# Minibinder swaps against a Planctomycetota four helix bundle protein

The target is a four helix bundle protein from Planctomycetota.

Target sequence: MAAEMFRFSAQPVFRGKGDLANQLQRATLSISNNIAEGFERGTTKELITFLYYARGSAGEVRSMLAVMELMPEFEAIRPQIQIFKKSVESITRQIRGWAQSLQDSNIKGQRYLTEQSRATEAQEKSQQAFLEKLEKMARKSRGL

Starting binder sequence: GDDDDDDDVVEAIIELLEFLFVNTSWLLRLIQKRDNGEYTEEDARSPEGISLERFIEVLRALQEALDRGDLEAMVEIVREALRSR

Predicted structure:
């Protein structure tokens, strides 16, 4: 009883687990929201921008998880914290690699489109239909 | 009493983060496959069976619950999404 209250009150950097939970949830949700927002944008430059926002949020999540990993209060879930750190690092690497690919593609866009012109008509229609479906769903979410 | 409240908050964090990381990783892969022209019908659902449309709906609902501080709503949103594919 007293030890639990003492540990809980001895963490002034985090005013309580509820406050930490809110900050972590906000940063983690921001990763997903920025990626989805970037997907809804109409230009590659805007997509790259939102991917960098998502990477920033991922950095915040990673920092919070690193602090939690060192806190005695979270020892019981330390293995799960370590799994989450690996997950956010993987997401960061994917964002970084994809943003780099988009930057390279944006510079060489016309040449890249020429190579894709060899795709079959059925494949191109399927790709276009898929992209239109994604964009329509994203616009419906924004319209609500 | 008080330990139960702390454990509930921690459990909610775990459930939420696990959901978001799995489905966000899938979303990144989906976009990359579209860019490479390699996407398939199988890619239309996350490893947990959730469609892109459903995931976007869930993200919106989670943001609304977070803005009002309703942790129980956030947990239920995640659990319902996993029950209804």
């Amino acid at each position: 009883m007293a030890a639990e209250m003492f540990r809980f009150s001895a963490q002034p950097v985090f005013r309580g687990k509820g406050d930490l939970a809110n900050q972590l949830q906000r940063a983690t949700l921001s990763i997903s929201n920025n990626i989805a927002e970037g997907f809804e944008r109409g230009t590659t430059k805007e997509l790259i921008t939102f991917l960098y926002y998502a990477r920033g949020s991922a950095g915040e999540v990673r920092s919070m998880l690193a602090v939690m990993e060192l806190m005695p209060e979270f020892e019981a879930i330390r293995p799960q914290i370590q799994i989450f750190k690996k997950s956010v690092e993987s997401i960061t690497r994917q964002i970084r690699g994809w943003a780099q690919s988009l930057q390279d593609s944006n510079i060489k866009g016309q040449r890249y489109l020429t190579e894709q012109s060899r795709a079959t008509e059925a494949q191109e229609k399927s790709q276009q239909a898929f992209l239109e479906k994604l964009e329509k769903m994203a616009r419906k979410s924004r319209g609500l | 009493g008080d330990d139960d409240d702390d454990d509930d908050v921690v459990e909610a964090i775990i459930e939420l983060l696990e959901f978001l990381f799995v489905n966000t990783s899938w979303l990144l892969r989906l976009i990359q496959k579209r860019d490479n022209g390699e996407y398939t019908e199988e890619d239309a659902r996350s490893p947990e069976g959730i469609s892109l449309e459903r995931f976007i709906e869930v993200l919106r609902a989670l943001q609304e619950a977070l803005d009002r501080g309703d942790l129980e709503a956030m947990v239920e949103i995640v659990r319902e999404a996993l029950r209804s594919r």

None of these binders has been made or assayed; all structures and binding effects are predictions.

## Round 1

The binder swaps p.Asp6Tyr, p.Leu28Arg and p.Leu66Gln cause a large predicted loss, so the starting design remains the parent sequence. Originally, binder Leu28 sits among target Ile35, Ile91, Gln94 and Ile95, while binder Asp6 meets target Lys17 and binder Leu66 meets target Gln25 and Arg26. The variant cannot be placed reliably. Burying arginine among isoleucines is a plausible cause, though no swap is isolated.

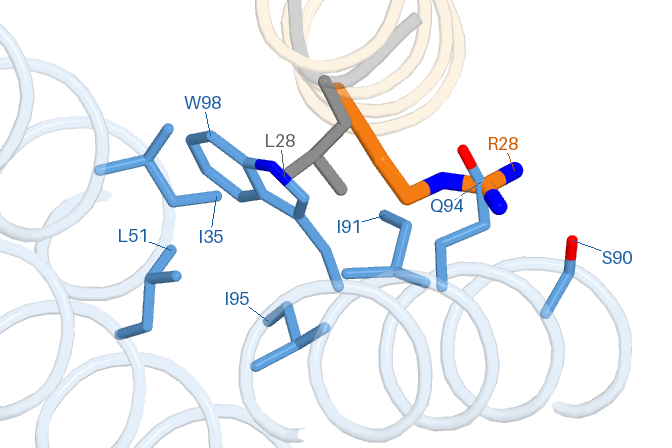
The p.Leu28Arg swap is overlaid on the parent pose, with the old side chain gray, the new one orange and target residues, including Ile35, Ile91 and Ile95, blue. Dashes in these pictures mark polar contacts in a single prediction; a bond that most other predictions lack is treated as absent in the text.

## Round 2

With p.Ser25Asp and p.Gln32Arg, predicted affinity increases, and both enter the parent sequence. Binder Ser25 only grazes target Ile91 and Gln94, whereas aspartate hydrogen-bonds to that glutamine. Binder Arg32 keeps its predecessor's contact with target Trp98, and binder Thr24 gains target Ile91. Either the hydrogen bond or arginine's favorable interaction with aromatic rings could contribute.

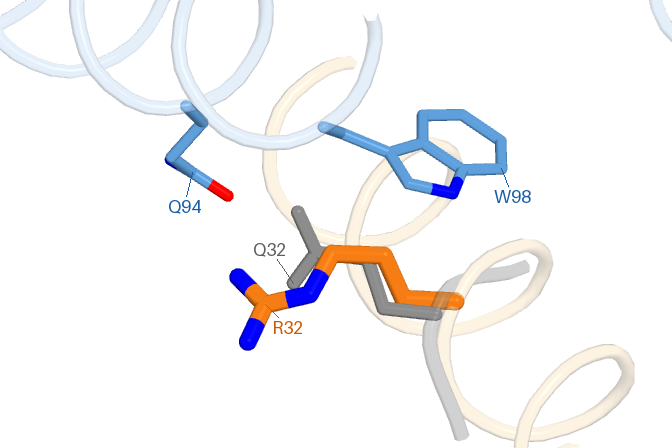
The p.Gln32Arg swap appears with target Gln94 and Trp98.

## Round 3

Together, p.Glu18Leu, p.Phe21Met and p.Leu28Glu are expected to hurt badly and are discarded. In the parent sequence, Glu18 touches target Phe84, and binder Phe21 nestles among target Thr28, Phe84, Ser87, Val88 and Ile91. No dependable binding geometry emerges for the variant. Removing that ring and putting a charge at binder position 28 may both undermine the nonpolar center of the interface.

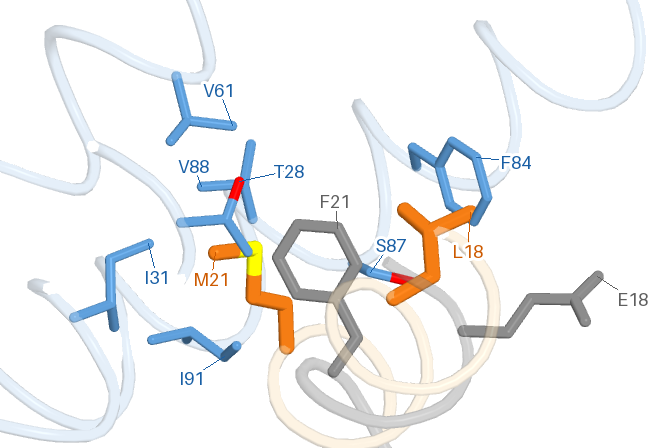
The p.Phe21Met and p.Glu18Leu swaps are overlaid on the parent pose near target Thr28, Phe84 and Ile91.

## Round 4

After p.Asp6Leu, p.Leu16Gln and p.Leu59Phe, the modelled interface deteriorates sharply, and the parent sequence stands. Binder position 6 has no stable contact either way, and position 16 loses target Gln25. Binder Phe59 spreads beyond target Ser32 to Leu29 and Asn33. The binder shifts, separating its Phe21 from target Val88 and breaking the hydrogen bond to target Gln94, perhaps to accommodate the bulkier ring.

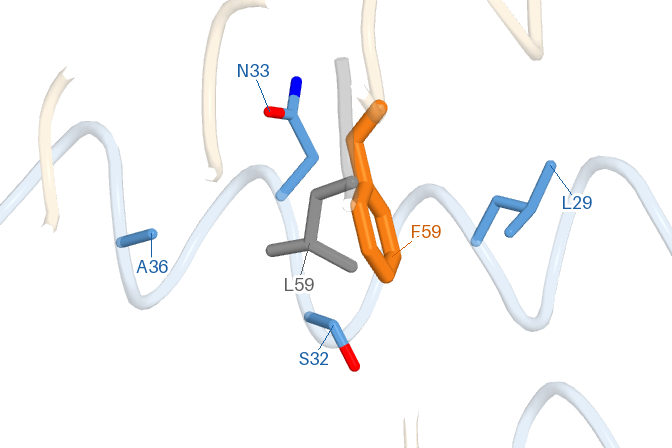
Target Leu29, Ser32, Asn33 and Ala36 are drawn around p.Leu59Phe.

## Round 5

Combining p.Leu16Ala, p.Arg34His and p.Asp35Asn gives a large predicted loss, and none is kept. Beforehand, binder Leu16 rests on target Gln25, binder Arg34 lies against target Phe39, and binder Asp35 skims target Trp98 and Leu102. Shorter side chains at 16 and 34 may sacrifice packing, but the variant's placement is too uncertain to tell.

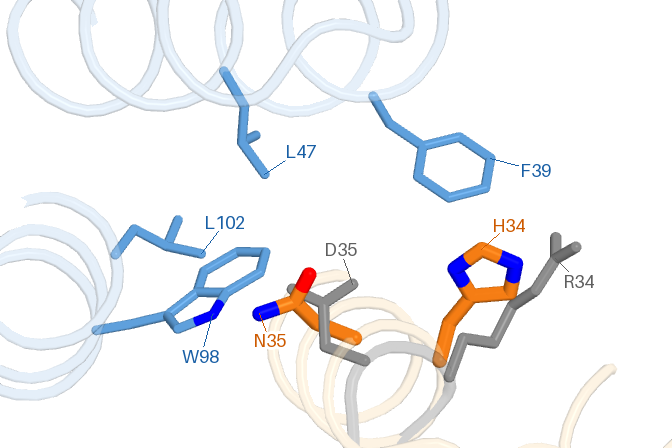
The p.Arg34His and p.Asp35Asn swaps are laid onto the parent pose beside target Phe39, Trp98 and Leu102.

## Round 6

With p.Leu17Phe and p.Leu27Phe, predicted affinity decreases steeply, so both leucines stay. Binder Phe17 retains target Leu24 and Phe84 but trades Thr28 for Gln25, while binder Phe27 still meets target Ile35 and Ala36. The binder moves, and its second helix loses contacts with target Leu29 and Phe39. One or both rings may be too bulky for spaces that fit leucine.

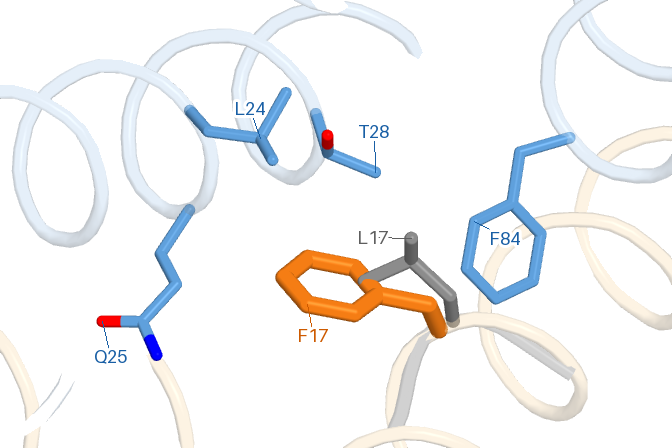
The p.Leu17Phe swap appears near target Leu24, Gln25, Thr28 and Phe84, with the old binder laid onto the new pose.

## Round 7

The pair p.Ile14Gln and p.Met74Arg is expected to hurt and is dropped. Binder Ile14 packs against target Ile77 and Phe84, whereas glutamine only brushes target Gln80 and Phe84. Binder Arg74 hydrogen-bonds to target Asn22 and Gln25, where methionine hardly reaches. These polar bonds apparently do not repay the lost hydrophobic packing.

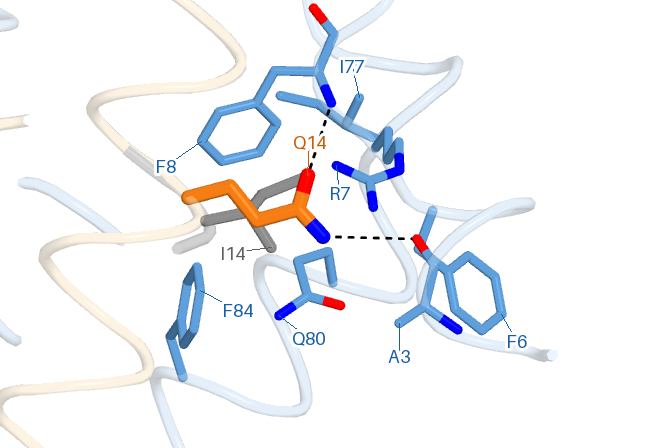
The p.Ile14Gln swap is shown with target Ile77, Gln80 and Phe84.

## Round 8

The swaps p.Leu17Val, p.Asp25Ala and p.Asp35Ala bring a large predicted loss, leaving the parent sequence unchanged. The shorter binder Val17 no longer reaches target Thr28, and binder Ala25 loses the hydrogen bond to target Gln94. Target Trp98 gains contact with binder Ala35 but loses binder Leu28. The missing contacts at 17 and 25 are likely contributors.

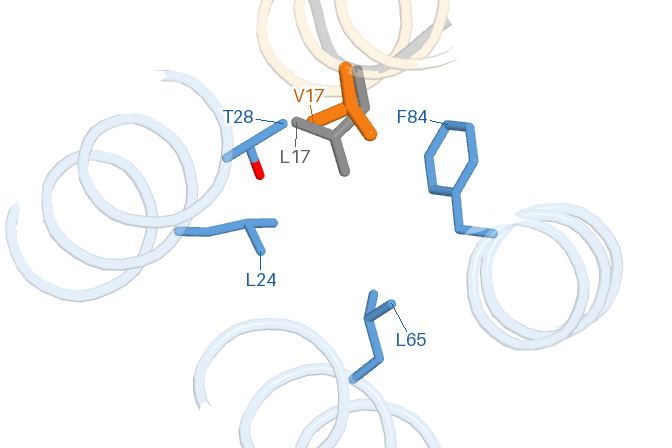
Target Leu24, Thr28 and Phe84 frame p.Leu17Val.

## Round 9

On adding p.Val9Phe, p.Phe21Trp and p.Leu52Tyr, predicted affinity decreases greatly, and all are rejected. Binder Phe9 newly touches target Ala21, and binder Trp21 adds target Ile31 and Val61 to phenylalanine's contacts. Binder Tyr52 keeps target Phe39 and hydrogen-bonds to target Glu40. These added contacts do not explain the result, although crowding is possible.

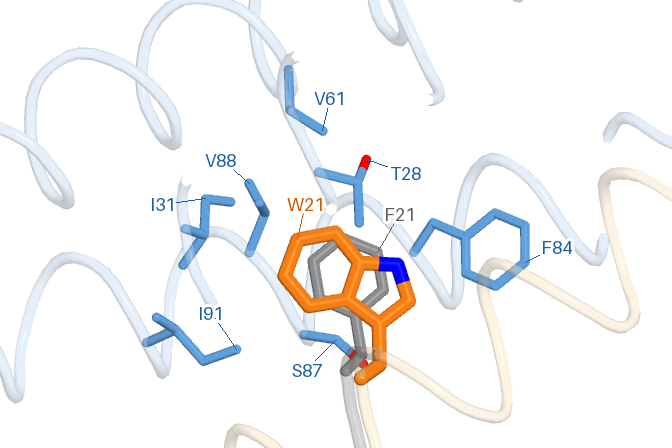
The p.Phe21Trp swap is drawn among target Thr28, Ile31, Val61, Phe84 and Ile91.

## Round 10

The set p.Ile31Gln, p.Asp35Glu and p.Ser51Thr is expected to hurt severely and is not carried forward. Binder Ile31 originally packs against target Phe39 and Trp98, while binder Asp35 and Ser51 make little or no contact. The variant yields no trustworthy complex. A polar side chain may suit those rings less well, but the cause remains unresolved.

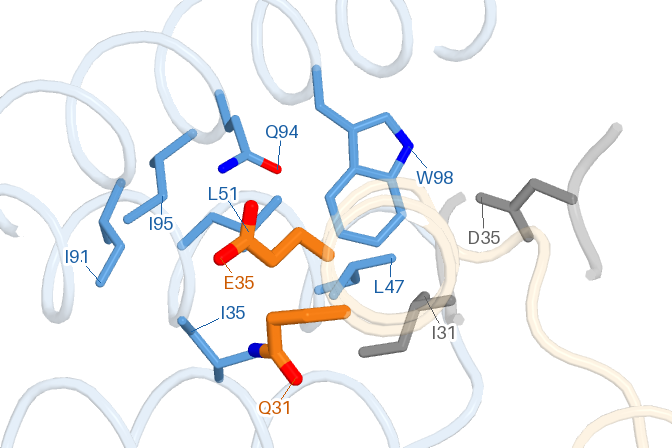
The p.Ile31Gln and p.Asp35Glu swaps are superimposed on the parent pose near target Ile35, Leu47 and Trp98.

## Round 11

With p.Arg32Glu and p.Phe55Met, the modelled interface deteriorates greatly, so the parent sequence is retained. Binder Glu32 still touches target Trp98, but a carboxylate probably suits the ring less well than arginine or glutamine. Binder position 55 loses its faint contact with target Ser32. Despite a salt bridge from binder Asp67 to target Arg26, binder Leu27 releases target Ile35 and Ala36, and binder Leu28 releases target Trp98.

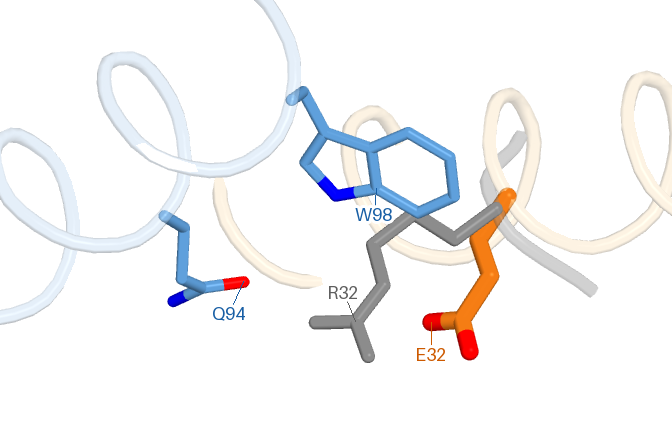
Target Gln94 and Trp98 appear beside p.Arg32Glu.

## Round 12

The swaps p.Val10Leu, p.Asp35Ala and p.Arg54Glu produce a predicted gain and join the parent sequence. Binder Leu10 meets target Ile77, as valine does, perhaps fitting that nonpolar surface better. Binder Ala35 stays marginal near target Trp98, and binder Glu54 just reaches target Gln127. The binder repositions, bringing its Val58 onto target Phe130 and its Asp67 into a salt bridge with target Arg26, so the benefit may be indirect. Ala35 now looks an unlikely sole cause of the predicted loss in round 8.

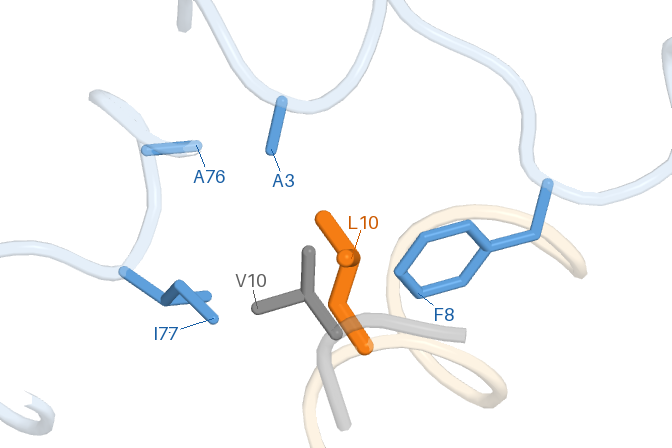
The p.Val10Leu swap appears near target Phe8, Ala76 and Ile77, with the old binder fitted onto the new pose.

## Round 13

After p.Asp6Gln and p.Glu80Phe, predicted affinity is essentially unchanged, and neither is adopted. Binder position 6 exchanges contact with target Arg7 and a hydrogen bond to the target Phe8 backbone for a hydrogen bond to target Lys17. Binder Phe80 lies against target Phe130, Lys133, Leu134 and Met137, a patch glutamate scarcely touches. This extra packing either adds little or is offset by the other swap.

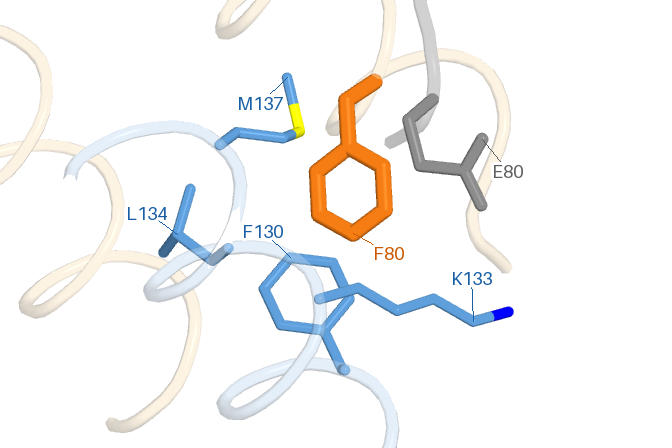
The p.Glu80Phe swap is shown with target Phe130, Lys133, Leu134 and Met137.

## Round 14

With p.Leu52Ala, p.Glu57Ala and p.Leu66Tyr, the modelled interface improves, making this the parent sequence. Binder Tyr66 keeps leucine's packing against target Gln25 and Arg26, adds target Leu29 and hydrogen-bonds to target Asn22. Binder Ala52 still touches target Phe39, while binder Ala57 gives up target Leu131, and the salt bridge to target Arg26 disappears. Tyrosine's ring and hydroxyl plausibly suit its partly polar site, though the alanines may share the credit.

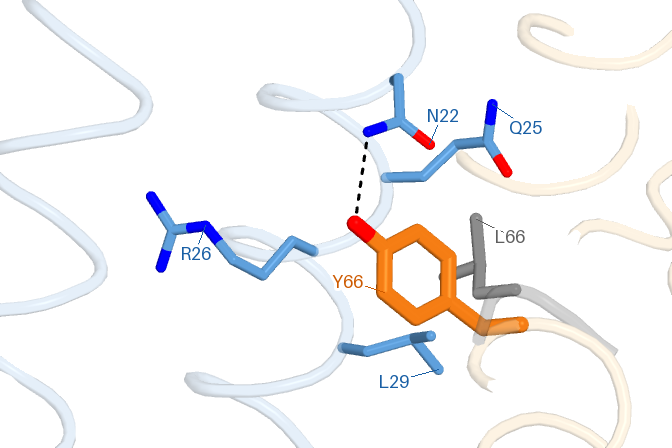
Target Asn22, Gln25, Arg26 and Leu29 surround p.Leu66Tyr.

## Round 15

Introducing p.Leu20Gln, p.Ile31Asn and p.Met74Ala leads to a predicted loss, and none is retained. Binder Gln20 keeps target Thr28 but loses Leu29. Binder Asn31 holds target Phe39 and Trp98 but loses Ile35 and Leu47, and binder position 74 drops its glancing contacts. Reduced hydrophobic coverage is a reasonable explanation.

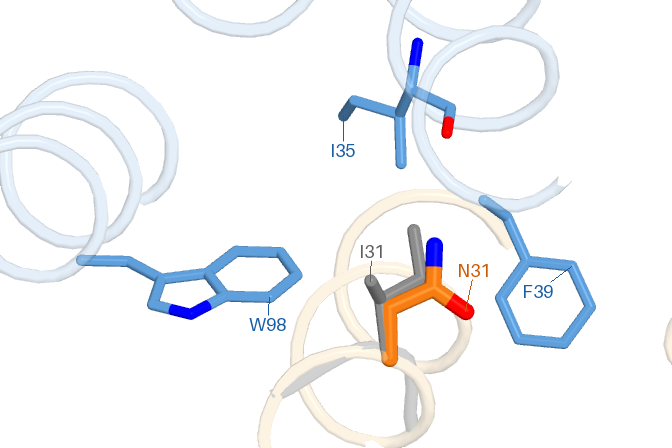
The p.Ile31Asn swap appears with target Ile35, Phe39 and Trp98, the old binder overlaid on the new pose.

## Round 16

Under p.Leu16Gln, p.Leu28Ala and p.Arg32Ser, predicted affinity decreases, and the parent sequence stays. Binder Gln16 replaces leucine's packing against target Gln25 with a hydrogen bond. However, binder Ala28 falls short of target Ile91, Ile95 and Trp98, and binder Ser32 only grazes that tryptophan. The smaller side chains probably leave this hydrophobic patch underfilled.

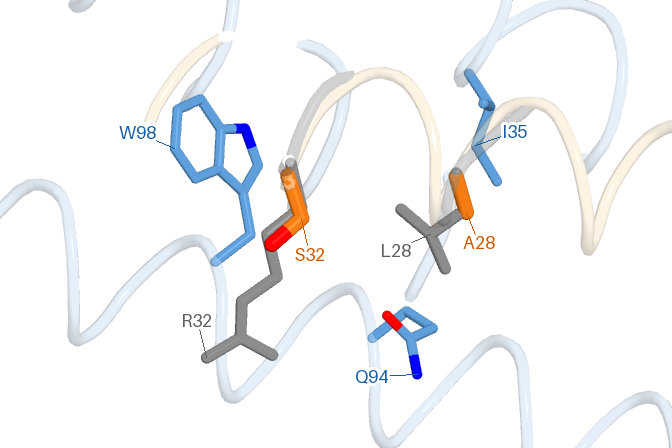
The p.Leu28Ala and p.Arg32Ser swaps appear near target Ile35, Gln94 and Trp98, with the old binder laid onto the new pose.

## Round 17

The swaps p.Ile31Asn, p.Tyr66Ser and p.Leu71Gln leave predicted affinity about level and are not taken up. Binder Asn31 again loses target Ile35 and Leu47, and binder Ser66 forfeits tyrosine's hydrogen bond and most of its packing. Binder Gln71 hydrogen-bonds to target Gln25, which leucine only brushes. That bond may compensate, but the contacts do not fully explain the tie. Neither Ile31 nor Tyr66 of the binder appears indispensable.

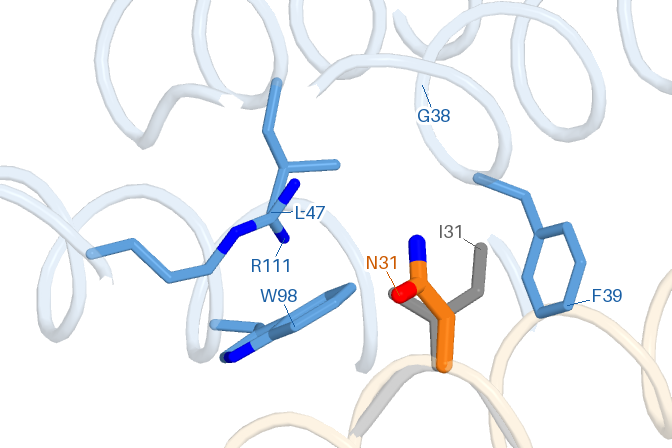
Target Phe39, Leu47 and Trp98 are drawn around p.Ile31Asn, with the old binder superimposed on the new pose.

## The best design

The parent sequence from round 14 is the best overall, with a large predicted gain over the start and a confidently modelled interface. It carries p.Val10Leu, p.Ser25Asp, p.Gln32Arg, p.Asp35Ala, p.Leu52Ala, p.Arg54Glu, p.Glu57Ala and p.Leu66Tyr.

Final binder sequence: GDDDDDDDVLEAIIELLEFLFVNTDWLLRLIRKRANGEYTEEDARSPEGISAEEFIAVLRALQEAYDRGDLEAMVEIVREALRSR

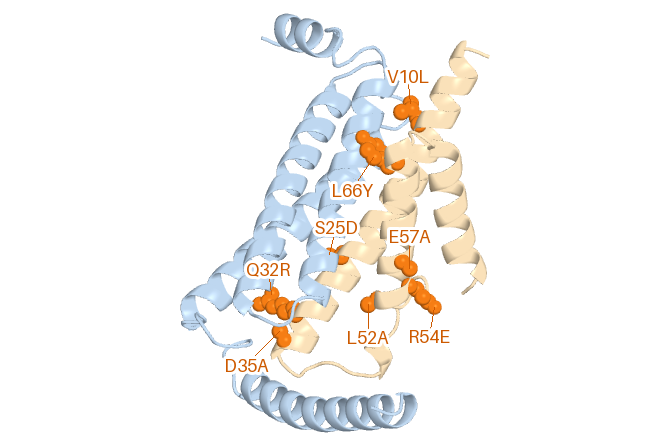
The whole complex shows the target in pale blue and the binder in pale orange, with side chains that differ from the start as orange spheres.

## What this target wants

Because every round combines swaps, preferences at single positions are inferences. The predictions favor a hydrophobic stripe along the binder's first helix. Binder Leu10 and Ile14 cover target Ile77, while binder Leu17, Leu20 and Phe21 span target Leu24, Thr28, Leu29, Phe84 and Val88. Farther along, binder Leu27, Leu28 and the more tolerant Ile31 cover target Ile35, Phe39, Ile91, Ile95 and Trp98.

Around this stripe, the favored designs have a hydrogen-bond acceptor at binder position 25 for target Gln94, arginine at binder position 32 against target Trp98, and tyrosine at binder position 66 near target Asn22 and Gln25, although that tyrosine seems replaceable.

The predictions disfavor charged or very small residues at binder position 28, a negative charge at 32, and polar replacements at 14 and 20. Size also seems to matter: the binder's Leu16, Leu17, Phe21, Leu27 and Leu59 are best left alone, since every variant altering them has lower predicted affinity, even when larger rings add contacts.